Scientist: What is the target, and where does the binder sit?

Colleague: It is a DUF1825 domain-containing protein, or possibly one domain of it. The binder, an antibody Fv, sits on a helical surface of charged and hydrophobic side chains. All structures and changes in binding here are predictions, not measurements.

Scientist: The target sequence is: MSFFQSELVRGDIQEMIELQQFCFRSAMNFVLLNDERKLDYIDKLELLIEKQKLFHFRIKLSEDPEAKSVLESMKQGIVMLGATPDMTIEEMFDELLEKVVVMRQQLEAKG

The starting Fv is: VH: QVQLTESGPGLVAPSQSLSITCTVSGFSLSSHRVHWVRQPPGKGLEWLVVITGDGVTTYNSALKSRLSISKDNSKSQVFLKMNSLQTDDTAMYYCARGATAAYWGQGTTLTVSS VL: DIELTQSPATLSVTPGDSVSLSCRASQSVRFDLHWYQQKSHESPRLLIKYAFLPESGIPSRFSGSGSGTDFTLSINSVETEDFGMYFCQQYHRMKSTFGGGTKLEIK

Predicted complex (target, then binder):
């Protein structure tokens, strides 16, 4: 039974792709966004990170060798992107969510 | 191996200030968040505050006006200060590491009594 | 602030029984719900993180389920060492709340 053939897993991947594309476009133009659109971007970024975190946990619990191989690739990619060596993937996701909290606080403080 | 150890005054008079210290080992405070949590005798757990590796803080809303957290990364110490103590601040005070507090200290008892 | 309501407050069982403990959040915390065990004079022990993920070293008789607002900790075939207090905790957007706890005691 393949982890990646599940309809649930495939649906989550599609949602994450759509969120990622939206977040990338919004991040490229963030300074030009009004406050409403900045908040929308922050909300979708939070949702994206939360979905990536949940997806990681589902991979971690899977007994499928293909899923375990993907998990190792994700770890390697995160280290290449500058995560510290003593930080787990779980801790990295929580750090990213904390940065989103700070972004939201900064936007709300100016209002 | 990760360890957290709380130390504090034990007994404090009402209206005074609490200062307790969490000393950590086995990890860097610059990379990990630490929480303070308290537990009154015979009661449940109450979250107080978190400080992140980068020094960002968030406080329990009901207690925010009386709480302050800081740390010294080079000394591996996290500090909790609480002002205007009352008898219902009597509790066991714990520090814990992580978003999912997997590591806890043994706690330090604070008694607030005249 | 997000409130967590645990039920029942006390659960009296015989070793070998299977039980479910409930935690209900006042608003969605998605999967950011964690379960702890606390025995007398001890620090809390993390059992289940992110609703369903067991912490390392936790016996397989402990499992978690739920998302959003309704969460369950299940203990299949309670053992004598399982008696004590159980707390749920949420940590969402850098703020945390604990539930009031469920006492699991011997009948």

Colleague: Numbering runs sequentially along each chain. Binder residues carry HC for heavy chain or LC for light chain; unlabelled residues are the target's. The starting design is the current lead until something beats it.

Scientist: The first step pairs HC D54N with HC A99F. Is that tolerated without loss of affinity?

Colleague: No, predicted affinity falls. HC D54 in CDR-H2 forms a salt bridge with K99, and HC A99 in CDR-H3 rests against D94. The variant has no reliable pose, so the lost charge and the added bulk both remain suspects.

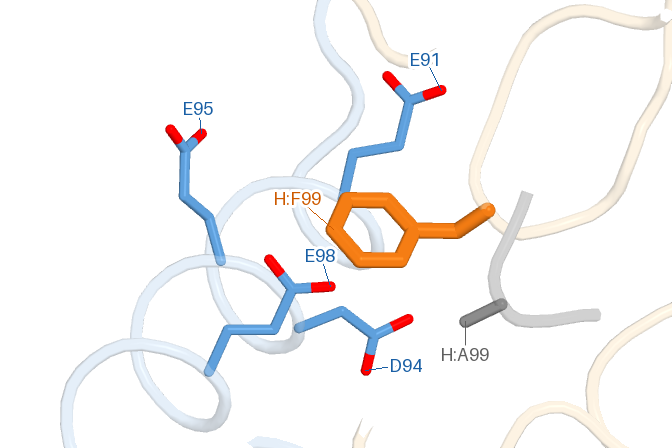
HC A99F beside E91, D94, E95 and E98, with the old side chain gray, the new one orange and target residues blue. The close-ups each come from a single predicted structure, whose polar contacts are dashed; the description keeps to bonds found in a majority of the models.

Scientist: True or false: with LC L53F, the binder no longer binds as well as the current lead.

Colleague: False; it is predicted to bind better, and becomes the current lead. In CDR-L2, leucine touches F57 and L61, while phenylalanine also reaches K60. The broader ring probably covers this hydrophobic patch more fully. HC T100, LC K49 and LC Y50 also gain polar contacts with E90.

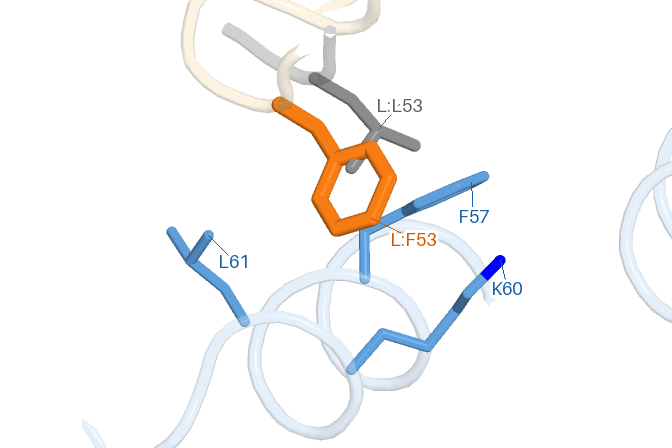
LC L53F with F57, K60 and L61.

Scientist: Is HC A99E likely to make the binder stickier?

Colleague: No, it is predicted to be far less sticky, with no dependable pose. Alanine sits against D94, so glutamate plausibly brings both crowding and charge repulsion.

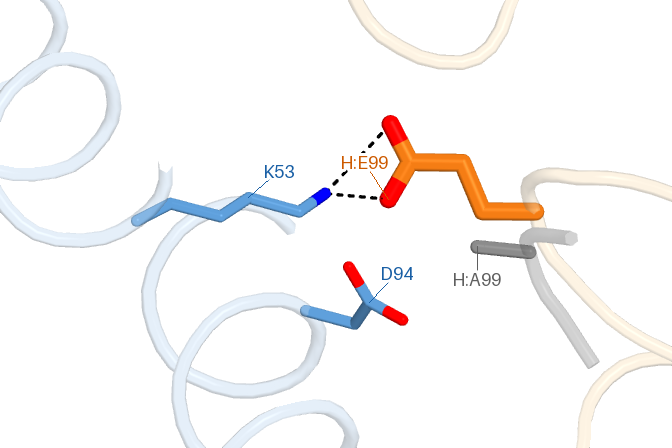
HC A99E with K53 and D94.

Scientist: Are HC S28R and HC A99Y tolerated together?

Colleague: No, computed affinity drops sharply, and the pose is uncertain. HC S28 in CDR-H1 has no lasting contact to lose. Every larger residue at HC 99 has accompanied a loss, suggesting little room near D94, though the arginine could contribute.

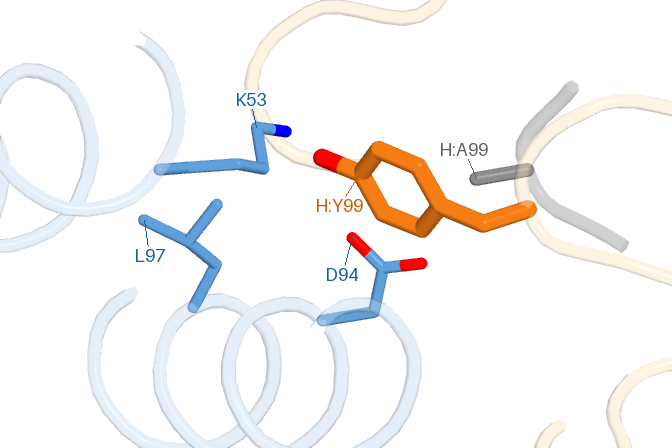
HC A99Y with K53, D94 and L97.

Scientist: True or false: HC S28A alone weakens binding.

Colleague: False; predicted binding is about the same, and the current lead stays. Neither serine nor alanine holds on to the target, and contacts shifting elsewhere have little net effect.

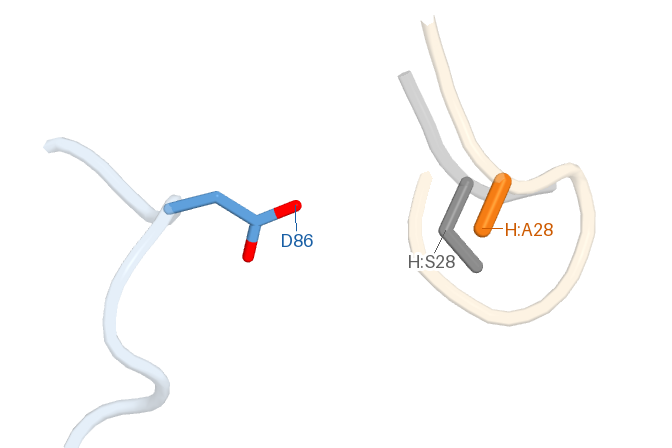
HC S28A with D86.

Scientist: Is LC F52Y likely to make it stickier?

Colleague: No, likely less sticky. This CDR-L2 phenylalanine lies against L54, F57, R58 and L61, whereas tyrosine keeps no stable contact. Its hydroxyl may be hard to accommodate on that largely nonpolar patch. Hydrogen bonds to E90 disappear too.

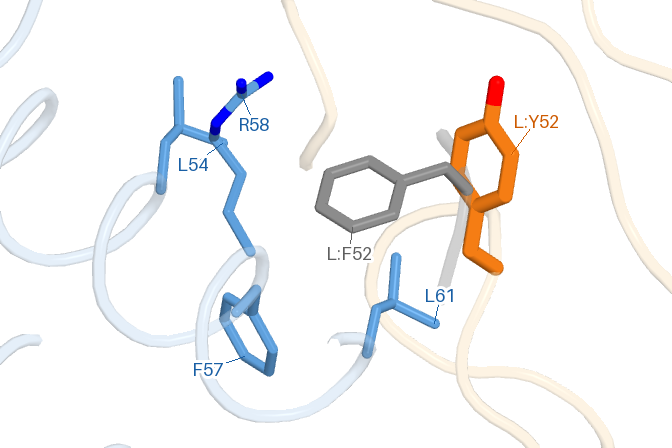
LC F52Y with L54, F57, R58 and L61.

Scientist: Is HC A101M with LC H92F tolerated?

Colleague: Yes, predicted affinity even improves, making this the current lead. HC 101 in CDR-H3 stays clear of the target, and LC 92 in CDR-L3 only grazes E46 and E50, before and after. Elsewhere, HC T52 gains a hydrogen bond to E98 and HC V56 settles against it, while LC R30 loses its salt bridge to E50. The contacts don't reveal which change helps.

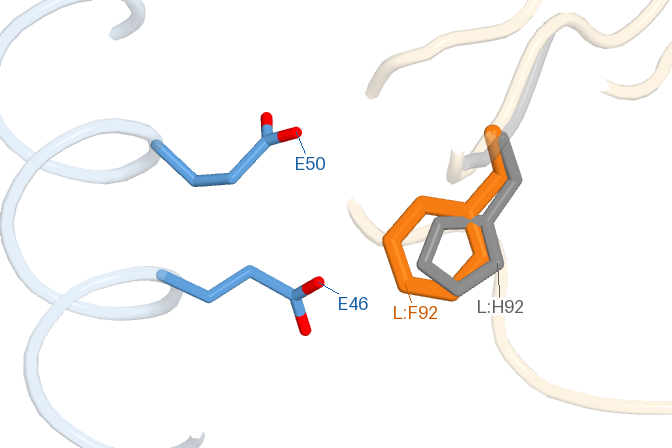
LC H92F with E46 and E50.

Scientist: True or false: HC A99G with LC Y50W binds less well than the current lead.

Colleague: True, by prediction. Glycine skims D94 much as alanine does. In CDR-L2, LC Y50 lies against K53, F57 and E90, but tryptophan retains only K53. The larger ring may fit poorly, or glycine may loosen CDR-H3.

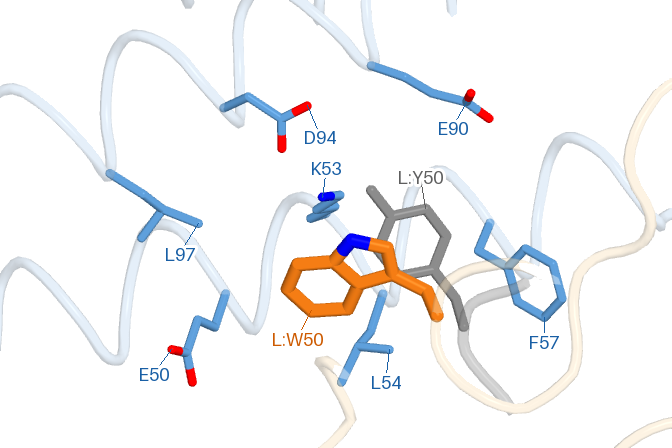
LC Y50W with E50, K53, L54, F57, E90, D94 and L97.

Scientist: Are LC R30Y and LC Y50W likely to make it stickier?

Colleague: No, likely less sticky. Tyrosine at LC 30 in CDR-L1 touches L47 and E50 as arginine does, and here tryptophan keeps the contacts of LC Y50. Farther off, HC R33 loses its hydrogen bond to the D94 backbone and HC T52 lets go of E98. Tryptophan is common to both losing pairs, but is never tested alone.

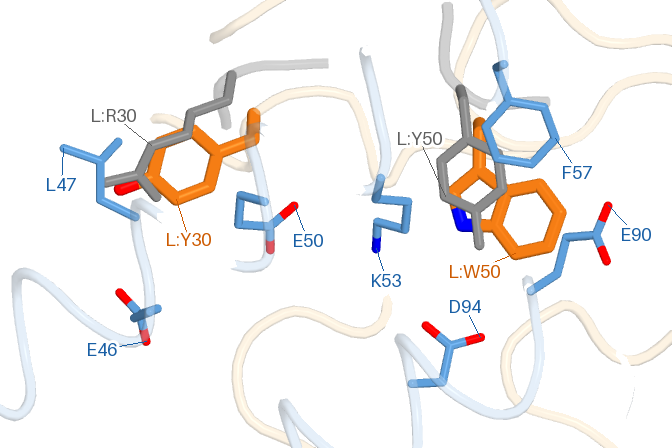
LC Y50W and LC R30Y with E46, L47, E50, K53, F57, E90 and D94.

Scientist: Is LC R30Y tolerated alongside LC F31I?

Colleague: Yes, and predicted affinity rises, so both carry forward in the current lead. LC 30 still meets L47 and E50, and isoleucine at LC 31 meets K53 and L54 as phenylalanine does. A snugger fit is possible, but the contacts neither explain the gain nor single out either change.

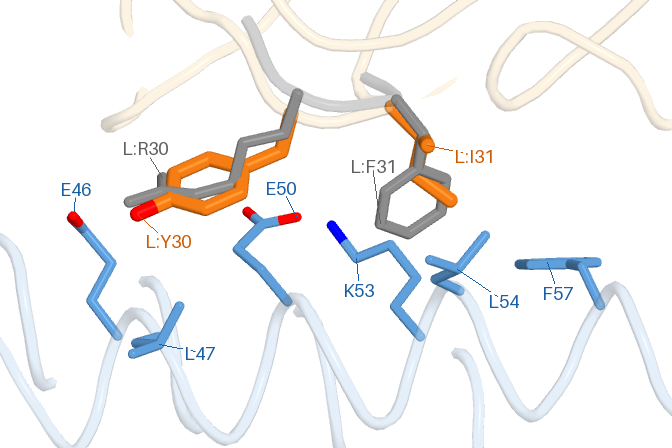
LC R30Y and LC F31I with E46, L47, E50, K53, L54 and F57.

Scientist: True or false: LC K49Y with LC F92W weakens binding.

Colleague: True, and the predicted loss is large. The framework residue LC K49 forms a salt bridge with E90, while tyrosine merely brushes K60. LC F92 rests on E46, while tryptophan only grazes E50. Either lost contact could matter.

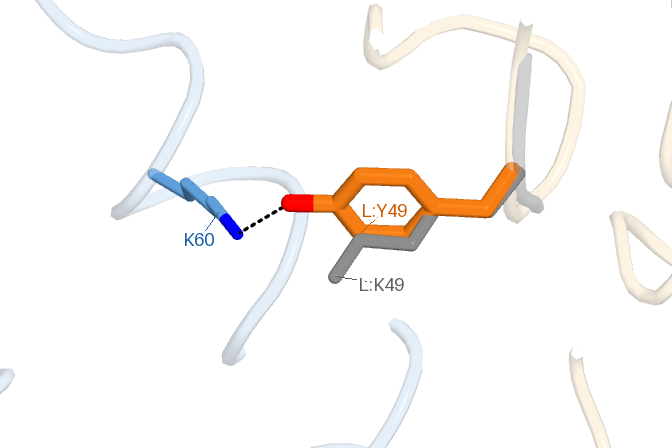
LC K49Y with K60, the old binder overlaid on the new pose.

Scientist: Is LC I31E likely to make it stickier?

Colleague: No, likely much less sticky. Glutamate keeps L54 but loses K53, despite their opposite charges. The pose shifts, and HC V56 leaves V102. This spot apparently wants a nonpolar side chain against the leucine and the lysine's hydrocarbon stem.

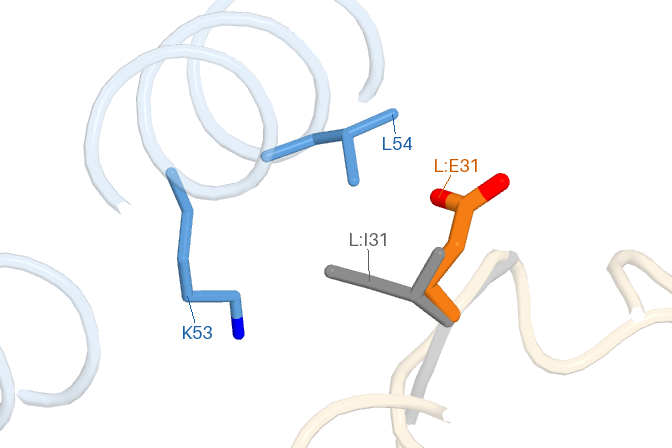
LC I31E with K53 and L54.

Scientist: Are LC Y50M and LC F92Y tolerated?

Colleague: No, predicted affinity declines. Methionine still touches K53 and F57, and tyrosine at LC 92 adds a hydrogen bond to its contact with E46. However, HC R33 and HC T52 lose their hydrogen bonds to D94 and E98. A local gain need not help the whole interface.

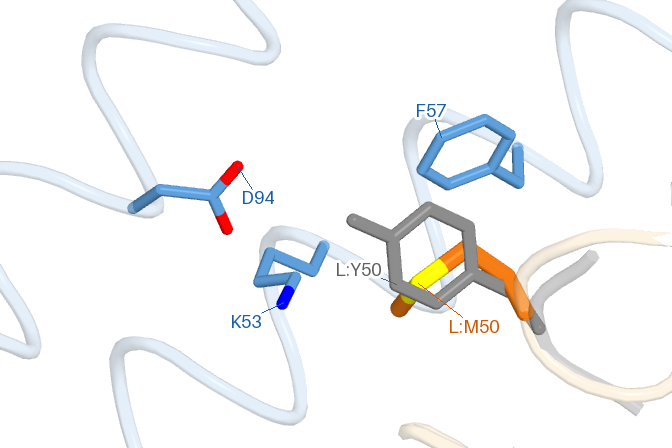
LC Y50M with K53, F57 and D94.

Scientist: True or false: with LC F53L and LC F92R, it no longer binds as well.

Colleague: True; it is expected to bind far less well. Leucine keeps F57 and K60 but loses L61, and arginine trades packing on E46 for a salt bridge with E50. LC Y30 also leaves L47. This fits the earlier preference for phenylalanine at LC 53, though the arginine may share the blame.

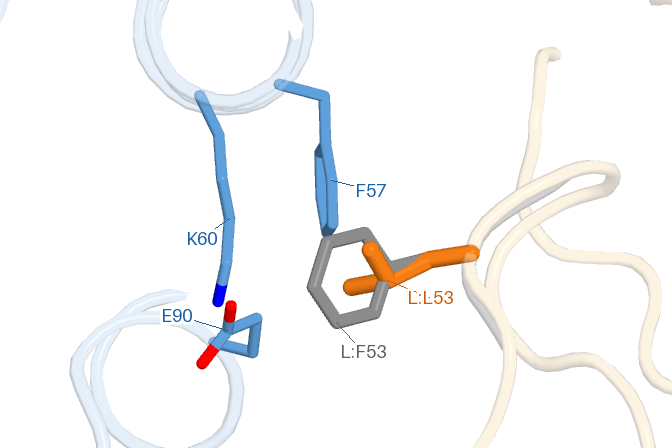
LC F53L with F57, K60 and E90, the old binder overlaid on the new pose.

Scientist: Are LC D32P and LC F92I likely to make it stickier?

Colleague: No, likely far less sticky, and no trustworthy pose emerges. LC D32 pairs with K53 despite sitting near the acidic E50. Proline cannot form that salt bridge and may distort CDR-L1, while isoleucine removes the ring resting on E46.

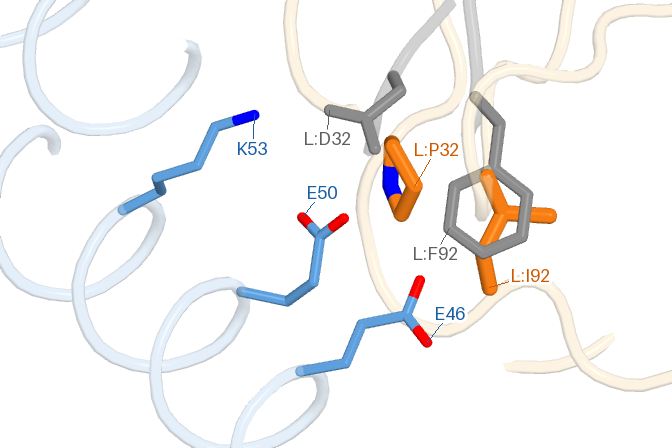
LC D32P and LC F92I with E46, E50 and K53.

Scientist: Is LC Y30N with LC Y50L tolerated?

Colleague: No, modelled affinity falls steeply. Asparagine gives up tyrosine's hold on L47 and E50, perhaps being too short and polar. Leucine at LC 50 still reaches K53 and F57, but HC R33 again loses the D94 backbone. Their separate effects are unknown.

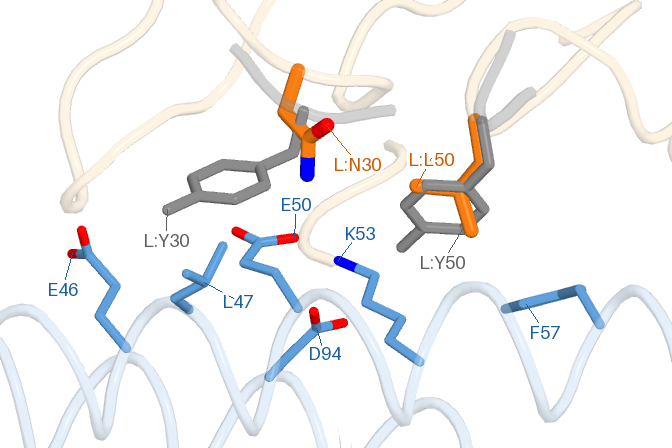
LC Y50L and LC Y30N with E46, L47, E50, K53, F57 and D94.

Scientist: True or false: HC D54E with HC T100A weakens binding.

Colleague: False; it is predicted to bind about as well, so the current lead stands. HC D54 lies near the like-charged E98, and the longer glutamate approaches E95 too. HC 100 has no persistent contact with either side chain. Neither change appears to disturb an anchor.

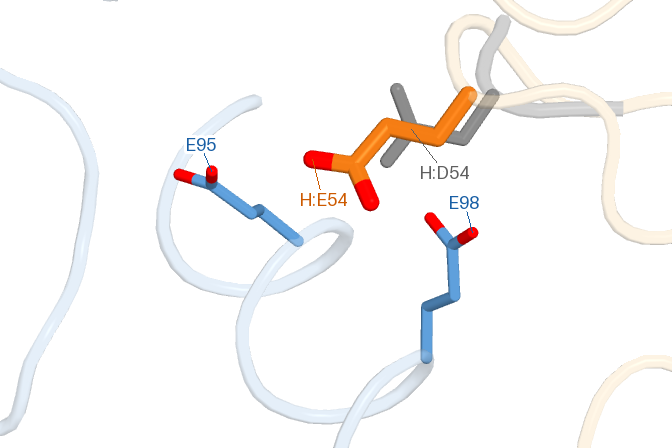
HC D54E with E95 and E98.

Scientist: Are HC R33E and LC R93Q likely to make it stickier?

Colleague: No, likely much less sticky, with the pose unresolved. HC R33 in CDR-H1 grips E98 and the D94 backbone, so glutamate would face acid with acid. Glutamine in CDR-L3 would relieve LC R93's repulsion with R104 but forfeit its salt bridge to E46. Both changes plausibly hurt.

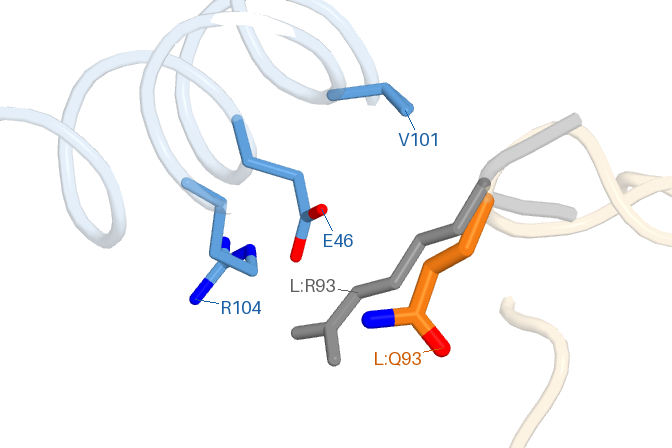
LC R93Q with E46, V101 and R104, the variant overlaid on the earlier design's pose.

Scientist: Which design comes out best overall?

Colleague: The one carrying HC A101M with LC R30Y, LC F31I, LC L53F and LC H92F. It is predicted to bind far better than the start, with a confidently modelled interface.

Its sequence is: VH: QVQLTESGPGLVAPSQSLSITCTVSGFSLSSHRVHWVRQPPGKGLEWLVVITGDGVTTYNSALKSRLSISKDNSKSQVFLKMNSLQTDDTAMYYCARGATMAYWGQGTTLTVSS VL: DIELTQSPATLSVTPGDSVSLSCRASQSVYIDLHWYQQKSHESPRLLIKYAFFPESGIPSRFSGSGSGTDFTLSINSVETEDFGMYFCQQYFRMKSTFGGGTKLEIK

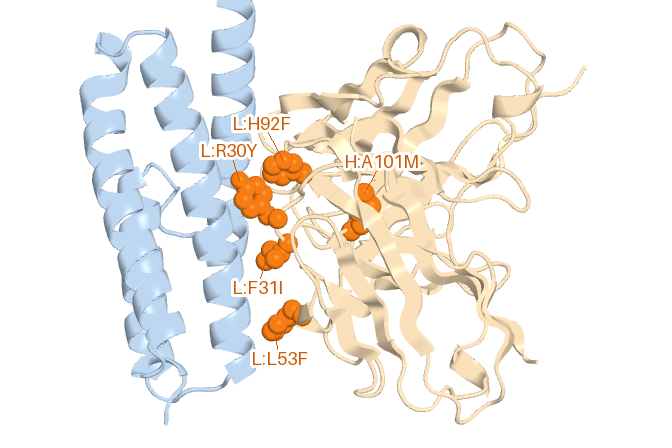
The whole final complex, with the target pale blue, the binder pale orange and side chains that differ from the start as orange spheres.

Scientist: So what does this target want from a binder?

Colleague: The predictions favor nonpolar cover for the patch around L54, F57 and L61: phenylalanine at LC 52 and LC 53, and a hydrophobic residue such as isoleucine at LC 31. They also favor LC Y30 over L47, LC Y50 against K53 and F57, and LC F92 on E46, though that evidence comes from paired changes.

Around this, the best model matches charges: HC R33 with E98, LC K49 with E90, LC R93 with E46 and LC D32 with K53. HC T52, HC V56 and LC M94 add contacts around E98, V101 and V102.

The predictions argue for keeping alanine at HC 99 and avoiding larger residues there, a hydroxyl at LC 52 or an acid at LC 31. They also discourage trading established packing for a new salt bridge.